Designing a minibinder against a DUF2116 family zinc-ribbon protein

A protein surface that mixes charged, polar and oily groups poses a chemical problem: a binder gains by shielding the oily parts from water, but must compensate any polar group it covers. The site considered here is such a surface, formed by strands, helices and loops of a DUF2116 family Zn-ribbon domain-containing protein from Bacteroidota.

Target sequence: MKNCQECGQPIIGRMDKKFCSDLCRNSFNNRLNSNSYNIVRNINNQLRKNRRILEELCPDDKSKTTKSILLSKGFDFNFITNIRPTLKGSIYHFVYDYGYLELDHDFYLIVKDKRLEK

Starting minibinder, 89 residues: SGAAKRKLYRQFKAELKKAKSANERRIVRKLYKFYKRLLDLIFEEHRNHLRAAGGDRALVKKLRREHRLTLKNMFAMFLRDVKDDIAAQ

Structure prediction before any mutation:
Amino acid sequence: MKNCQECGQPIIGRMDKKFCSDLCRNSFNNRLNSNSYNIVRNINNQLRKNRRILEELCPDDKSKTTKSILLSKGFDFNFITNIRPTLKGSIYHFVYDYGYLELDHDFYLIVKDKRLEK
Amino acid sequence: SGAAKRKLYRQFKAELKKAKSANERRIVRKLYKFYKRLLDLIFEEHRNHLRAAGGDRALVKKLRREHRLTLKNMFAMFLRDVKDDIAAQ
Repeated sequence: MKNCQECGQPIIGRMDKKFCSDLCRNSFNNRLNSNSYNIVRNINNQLRKNRRILEELCPDDKSKTTKSILLSKGFDFNFITNIRPTLKGSIYHFVYDYGYLELDHDFYLIVKDKRLEK
Repeated sequence: SGAAKRKLYRQFKAELKKAKSANERRIVRKLYKFYKRLLDLIFEEHRNHLRAAGGDRALVKKLRREHRLTLKNMFAMFLRDVKDDIAAQ
């Protein structure tokens, strides 16, 4: 006796059948897809939040802030889109069109990438 | 935060007096406006951290020490930015 992988009811039919109905098969697949979508959605949400925080703290082309201020606003340093090394050896971390650079004593320089304003 | 605001103002006035052109004075005024706002944010976060610390005496002592170091660095950065931005003209 084999049972449906979604609802647990007995399956009548071929031995290779995994679900008792199309409804149960669709429900099972929808749960799998929802988990994958939630992971991508959550990552994207944090990236957007990070950009908004940098934008708020940088009303012009360049600004400075502290690590404490960034963290208190919900900034997550694990979520960036890319890096950009400079000729002087510094590495900017970018969240879309805003970048940041660690300075001494937990200060951060924030810059706006003007090339993306179009 | 009154004392820190007065110190920033004194630094600003000293740098304004050193400025040799209208463009240099514009740079000094722009940086002062920026650092005045940054100082407000630093104190707002400090007050929030003190409130969250409650009565934890060791944590409050640490927060006060870190705040003094943050202010010291901010004052030094203001002077450094004035020098660098004027030199970049």

All structures and effects described here come from computation, not from experiment. Each step makes one substitution in the working design, meaning the best binder so far, and is judged against it.

1. What happens when L38E puts a negative charge on binder helix 2? Prediction: binding weakens greatly. L38 only grazes target K64, T65, I69 and F107, yet with glutamate the binder has no reliable placement. A carboxylate probably suits this partly oily neighborhood poorly, despite the nearby lysine. The starting design is kept.

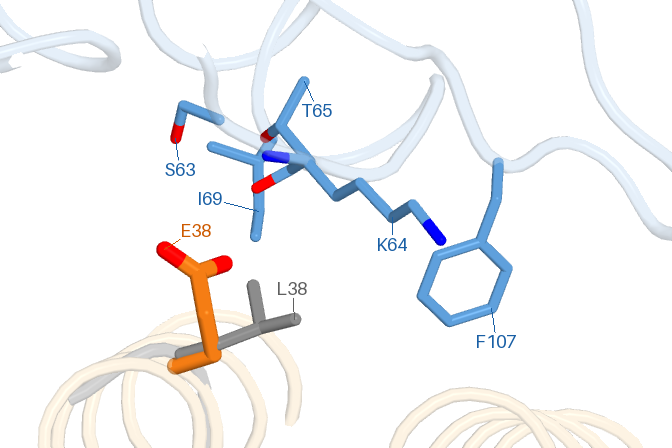
L38E laid onto the earlier pose, with the old side chain gray, the new one orange, and target S63, K64, T65, I69 and F107 blue. The close-ups each come from a single predicted structure, whose polar contacts are dashed; the description keeps to bonds found in a majority of the models.

2. How does N73I, exchanging an amide for a hydrocarbon on helix 3, fare? Prediction: the variant ranks far higher. Both side chains rest against target H105 and F107, so the partners stay the same. Isoleucine likely covers these rings without the cost of stripping water from an amide. N73I enters the working design.

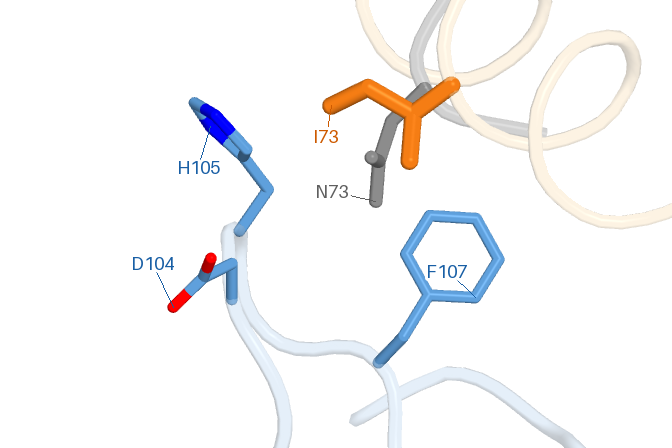
N73I with target D104, H105 and F107.

3. What does M77E do, one turn further along helix 3? Prediction: it sharply diminishes binding. M77 lies against target K64 and F107, whereas the glutamate variant yields no trustworthy complex. Pairing an acid with the lysine may look attractive, but methionine probably serves as a flexible, nonpolar cover for the lysine's carbon chain and the aromatic ring. M77 stays.

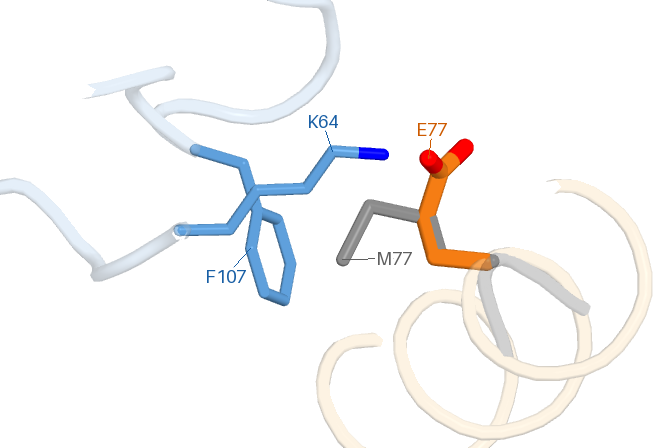
M77E laid onto the earlier pose, beside target K64 and F107.

4. How does the small, uncharged threonine of L38T compare with leucine? Prediction: it ranks far lower. Leucine brushes target K64, T65 and I69, and without it the binder's position becomes uncertain. Threonine is shorter and branches next to the backbone, so it may fail to fill the same space. Leucine is retained.

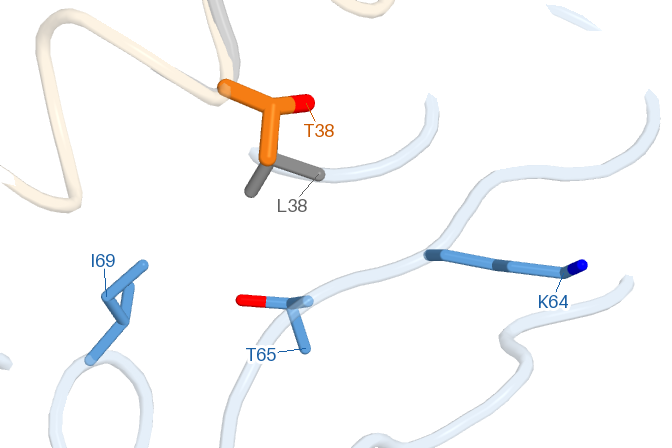
L38T laid onto the earlier pose, beside target K64, T65 and I69.

5. What follows when D81S removes a charge from helix 3? Prediction: binding is greatly weakened. D81 forms a salt bridge with target K64, and the serine variant cannot be placed with confidence. A short, neutral hydroxyl can make hydrogen bonds, but presumably cannot replace the attraction between opposite charges. D81 remains.

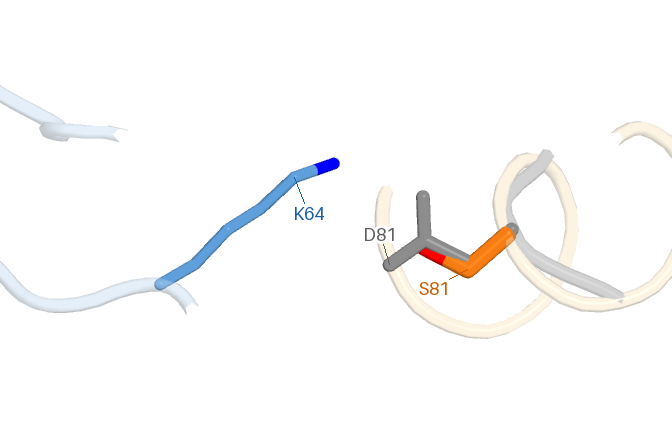
D81S laid onto the earlier pose, beside target K64.

6. Does shortening an acid on helix 2, through E45D, matter? Prediction: it strengthens binding. E45 lies against target I69 and hydrogen-bonds to target S72. D45 keeps both interactions and adds packing and a hydrogen bond with target S68, which loses its bond to binder H49. Elsewhere, binder Y35 gains a hydrogen bond to target K64, binder R37 gains one to the backbone of target E56, and binder L38 settles against target K64. The shorter acid may let the whole helix sit more snugly. E45D is carried forward.

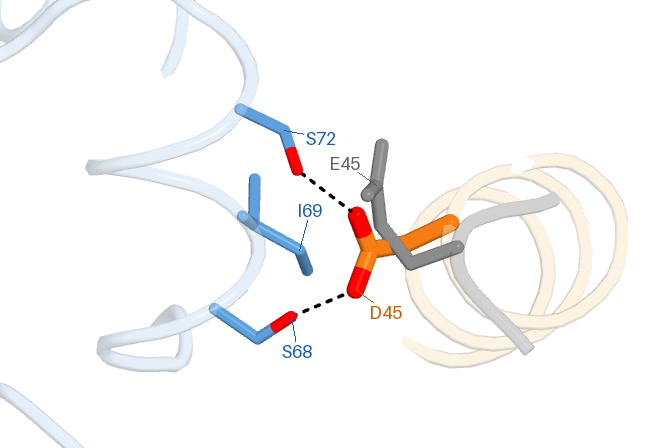
E45D with target S68, I69 and S72.

7. What is the effect of T70F, which adds an aromatic ring to helix 3? Prediction: the design ranks far lower. T70 sits against target F107, but phenylalanine leaves no dependable bound arrangement. Although two aromatic rings can stack, they need room to do so, and the larger residue probably crowds this spot. T70 is kept.

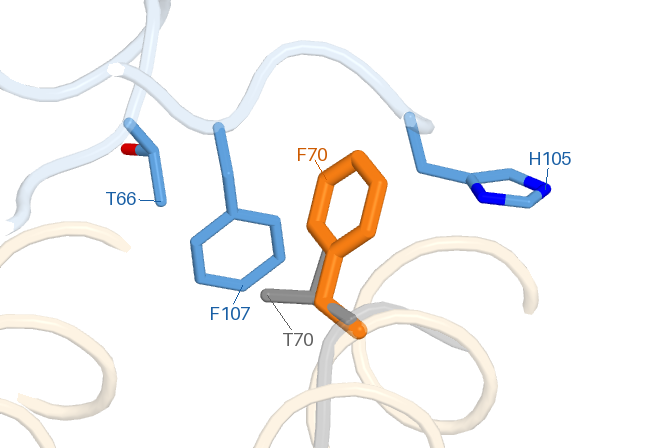
T70F laid onto the earlier pose, beside target T66, H105 and F107.

8. How does the binder respond to R37Y on helix 2? Prediction: binding diminishes. R37 hydrogen-bonds to the backbone of target E56 and leans on target P59. Tyrosine only skims E56, and binder I42 also loses contact with target T66. Arginine's long, flexible chain seems to deliver a hydrogen-bond donor where a rigid ring cannot. R37 stays.

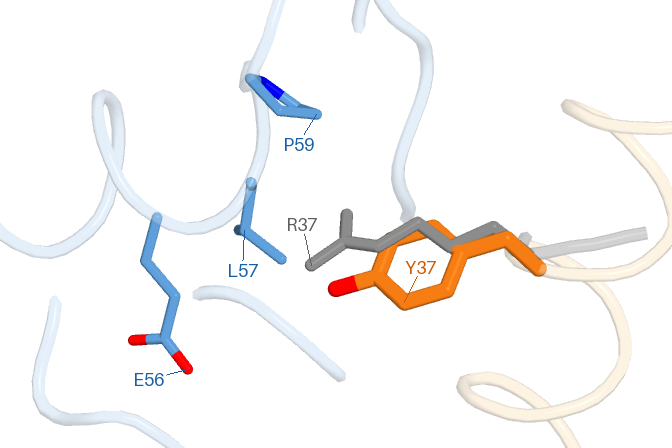
R37Y with target E56, L57 and P59.

9. What comes of L38I, which replaces leucine with its isomer? Prediction: it weakens binding by a large margin. Leucine now contacts target K64 and T65, while isoleucine keeps only K64, and binder M74 parts from target F107. Since the two side chains match in size and are similarly oily, shape is the likely cause: isoleucine branches at the beta carbon, one atom closer to the backbone. The substitution is dropped.

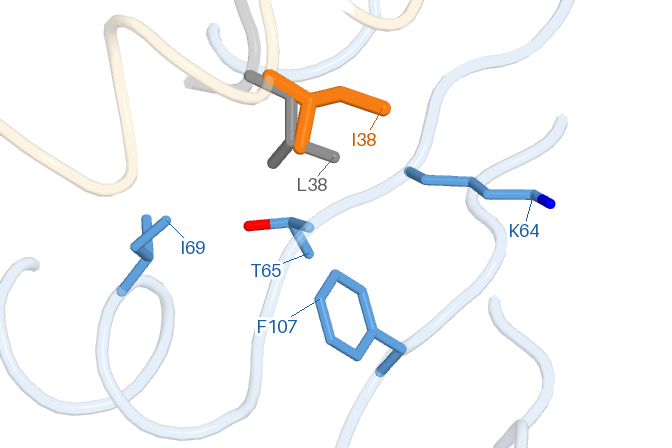
L38I with target K64, T65, I69 and F107.

10. Where does L38F, with a larger side chain at that position, rank? Prediction: about level with the working design. Phenylalanine keeps target K64 and T65 and also reaches target T66 and F107. Meanwhile, binder I42 loses those same two residues, T66 and F107, and binder Y35 loses its hydrogen bond to target K64. The gains and losses plausibly cancel, and leucine remains.

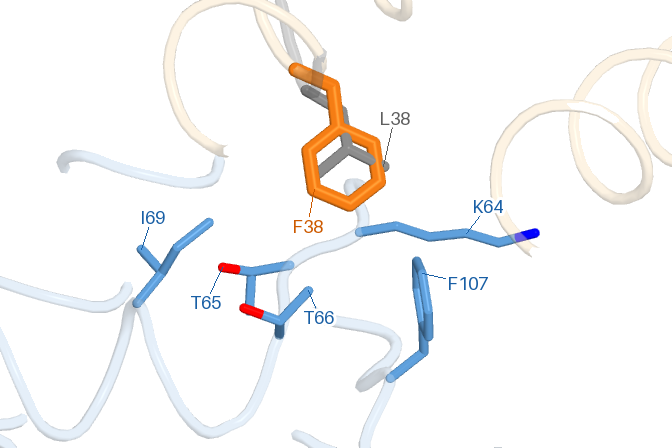
L38F with target K64, T65, T66, I69 and F107.

11. What if D81W places tryptophan on helix 3? Prediction: binding is sharply diminished. The aspartate that pairs with target K64 is gone, and no convincing complex emerges. Small serine and bulky tryptophan both fare badly here, which points to the missing negative charge as the shared cause. D81 is retained.

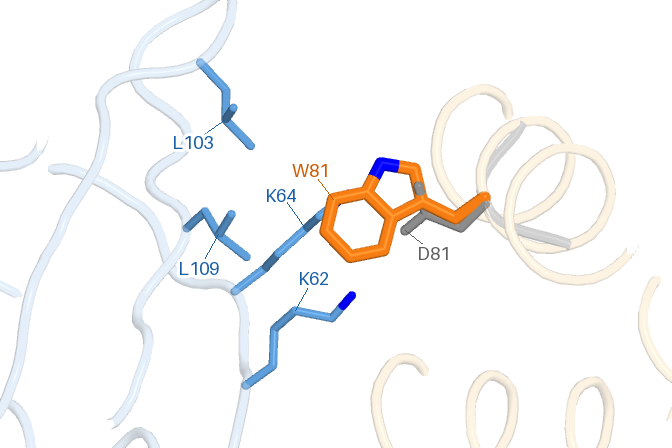
D81W laid onto the earlier pose, beside target K62, K64, L103 and L109.

12. Does trimming one carbon from helix 3 with I73V make a difference? Prediction: binding is essentially unchanged. Valine lies against target H105 and F107 just as isoleucine does. Taken with the asparagine comparison, this suggests that nonpolar character counts for more here than exact length. The working design keeps I73.

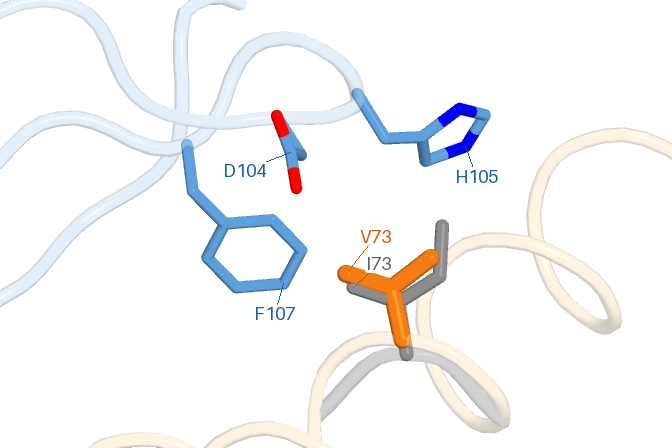
I73V with target D104, H105 and F107.

13. How does valine do on helix 2, as L38V? Prediction: it ranks far lower. Leucine's packing against target K64 and T65 gives way to a complex too uncertain to interpret. Valine, threonine and isoleucine all branch at the beta carbon, whereas leucine and phenylalanine branch further out. Early branching may fit this space poorly, and it is also generally less favorable in a helix. L38 stays.

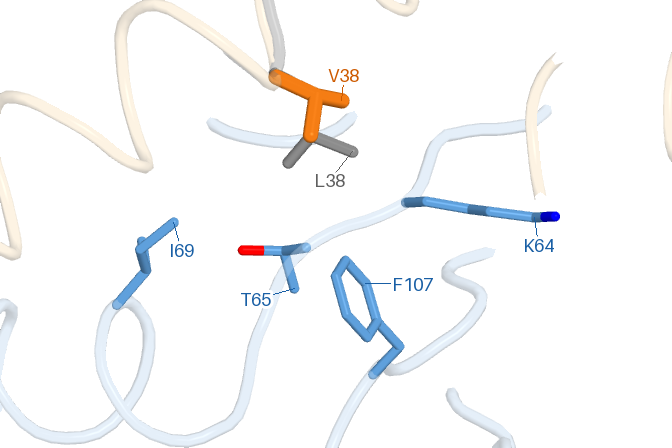
L38V laid onto the earlier pose, beside target K64, T65, I69 and F107.

14. What results from Y35D, trading a ring on helix 2 for an acid? Prediction: the ranking hardly moves. Tyrosine's hydrogen bond to target K64 becomes a salt bridge, while binder I42 loses contact with target F107. That lysine already pairs with binder D81, so a second acid may add little. Y35 is kept.

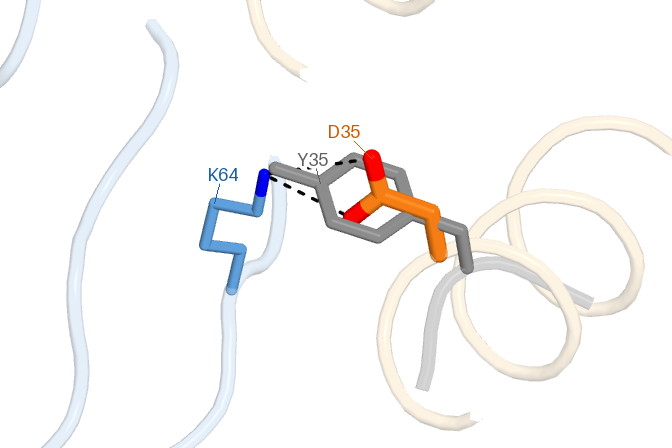
Y35D with target K64.

15. How does F34M, replacing a ring on helix 2 with a flexible chain, turn out? Prediction: it boosts binding. F34 makes only glancing contact with target D60 and K62, whereas methionine nestles against target S63. Binder D85 gains a salt bridge with target K62, although binder I42 loses target T66 and F107. Methionine may adapt better to the strand surface, and the new charge pair could contribute as well. F34M joins the working design.

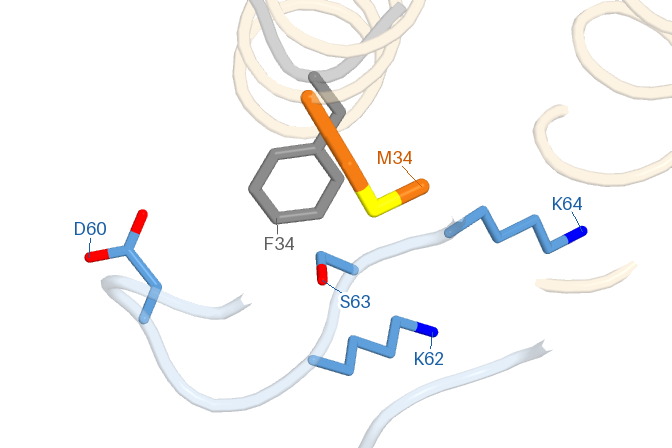
F34M with target D60, K62, S63 and K64.

16. What does D45T do by exchanging an acid on helix 2 for an alcohol? Prediction: it greatly weakens binding. D45 hydrogen-bonds to target S68 and S72 and rests against target S68 and I69, while the threonine variant finds no well-defined position. A carboxylate offers two accepting oxygens to the serines, an arrangement that a single hydroxyl probably cannot reproduce. D45 remains.

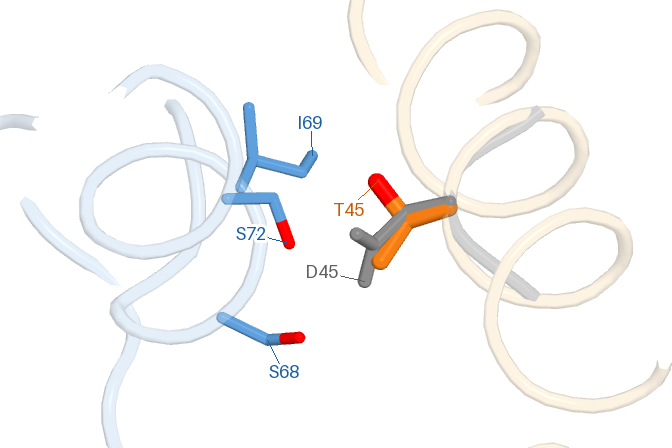
D45T laid onto the earlier pose, beside target S68, I69 and S72.

17. What is the outcome of L41P, within helix 2? Prediction: the variant ranks lower. Leucine packs against target L57, but proline merely grazes target I69. Binder R37 swaps its hydrogen bond to the target E56 backbone for a salt bridge with target D60, and binder D85 loses target K62. New packing of binder Y35 on target K64 and binder L38 on target F107 apparently does not compensate. Proline lacks both leucine's reach and a backbone NH, so it may leave a gap and distort the helix. L41 stays.

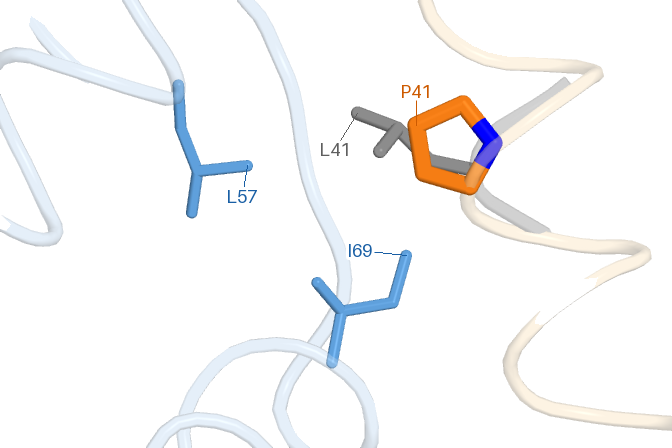
L41P with target L57 and I69.

The best design overall carries F34M, E45D and N73I. It ranks far higher than the start, and its interface is predicted with confidence.

Final sequence: SGAAKRKLYRQFKAELKKAKSANERRIVRKLYKMYKRLLDLIFEDHRNHLRAAGGDRALVKKLRREHRLTLKIMFAMFLRDVKDDIAAQ

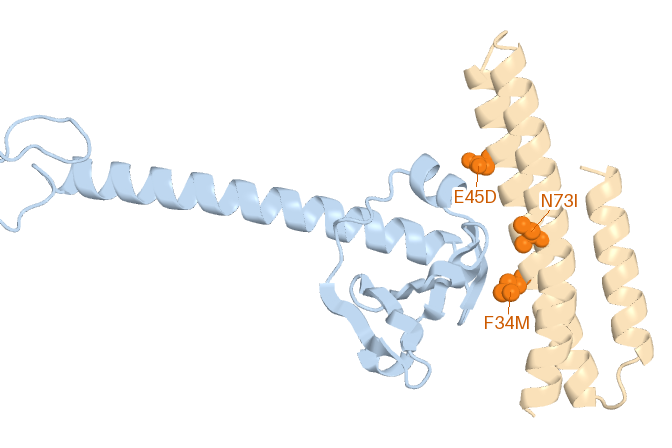
The whole final complex, with the target pale blue, the binder pale orange, and the side chains that differ from the start as orange spheres.

What does this target want from a binder? On helix 3, the predictions favor a largely nonpolar cover for target F107, supplied by binder T70, I73, M74 and M77. Position 73, which also meets target H105, does about equally well with isoleucine or valine. Further along, binder D81 and D85 pair with target K64 and K62. The case for an acid is stronger at 81, since position 85 is never varied.

On helix 2, the predictions favor a short acid at 45 to engage target S68 and S72, and leucine or phenylalanine at 38 to lie against target K64 and T65. They also prefer methionine at 34 for target S63, arginine at 37 for the backbone of target E56, and leucine at 41 for target L57. Binder position 35 accepts either tyrosine or aspartate as a partner for target K64.

The binder substitutions to avoid, on these predictions, are acids at 38 or 77, beta-branched residues at 38, a bulky ring at 70, tyrosine at 37, proline at 41, and loss of the carboxylate at 45 or 81.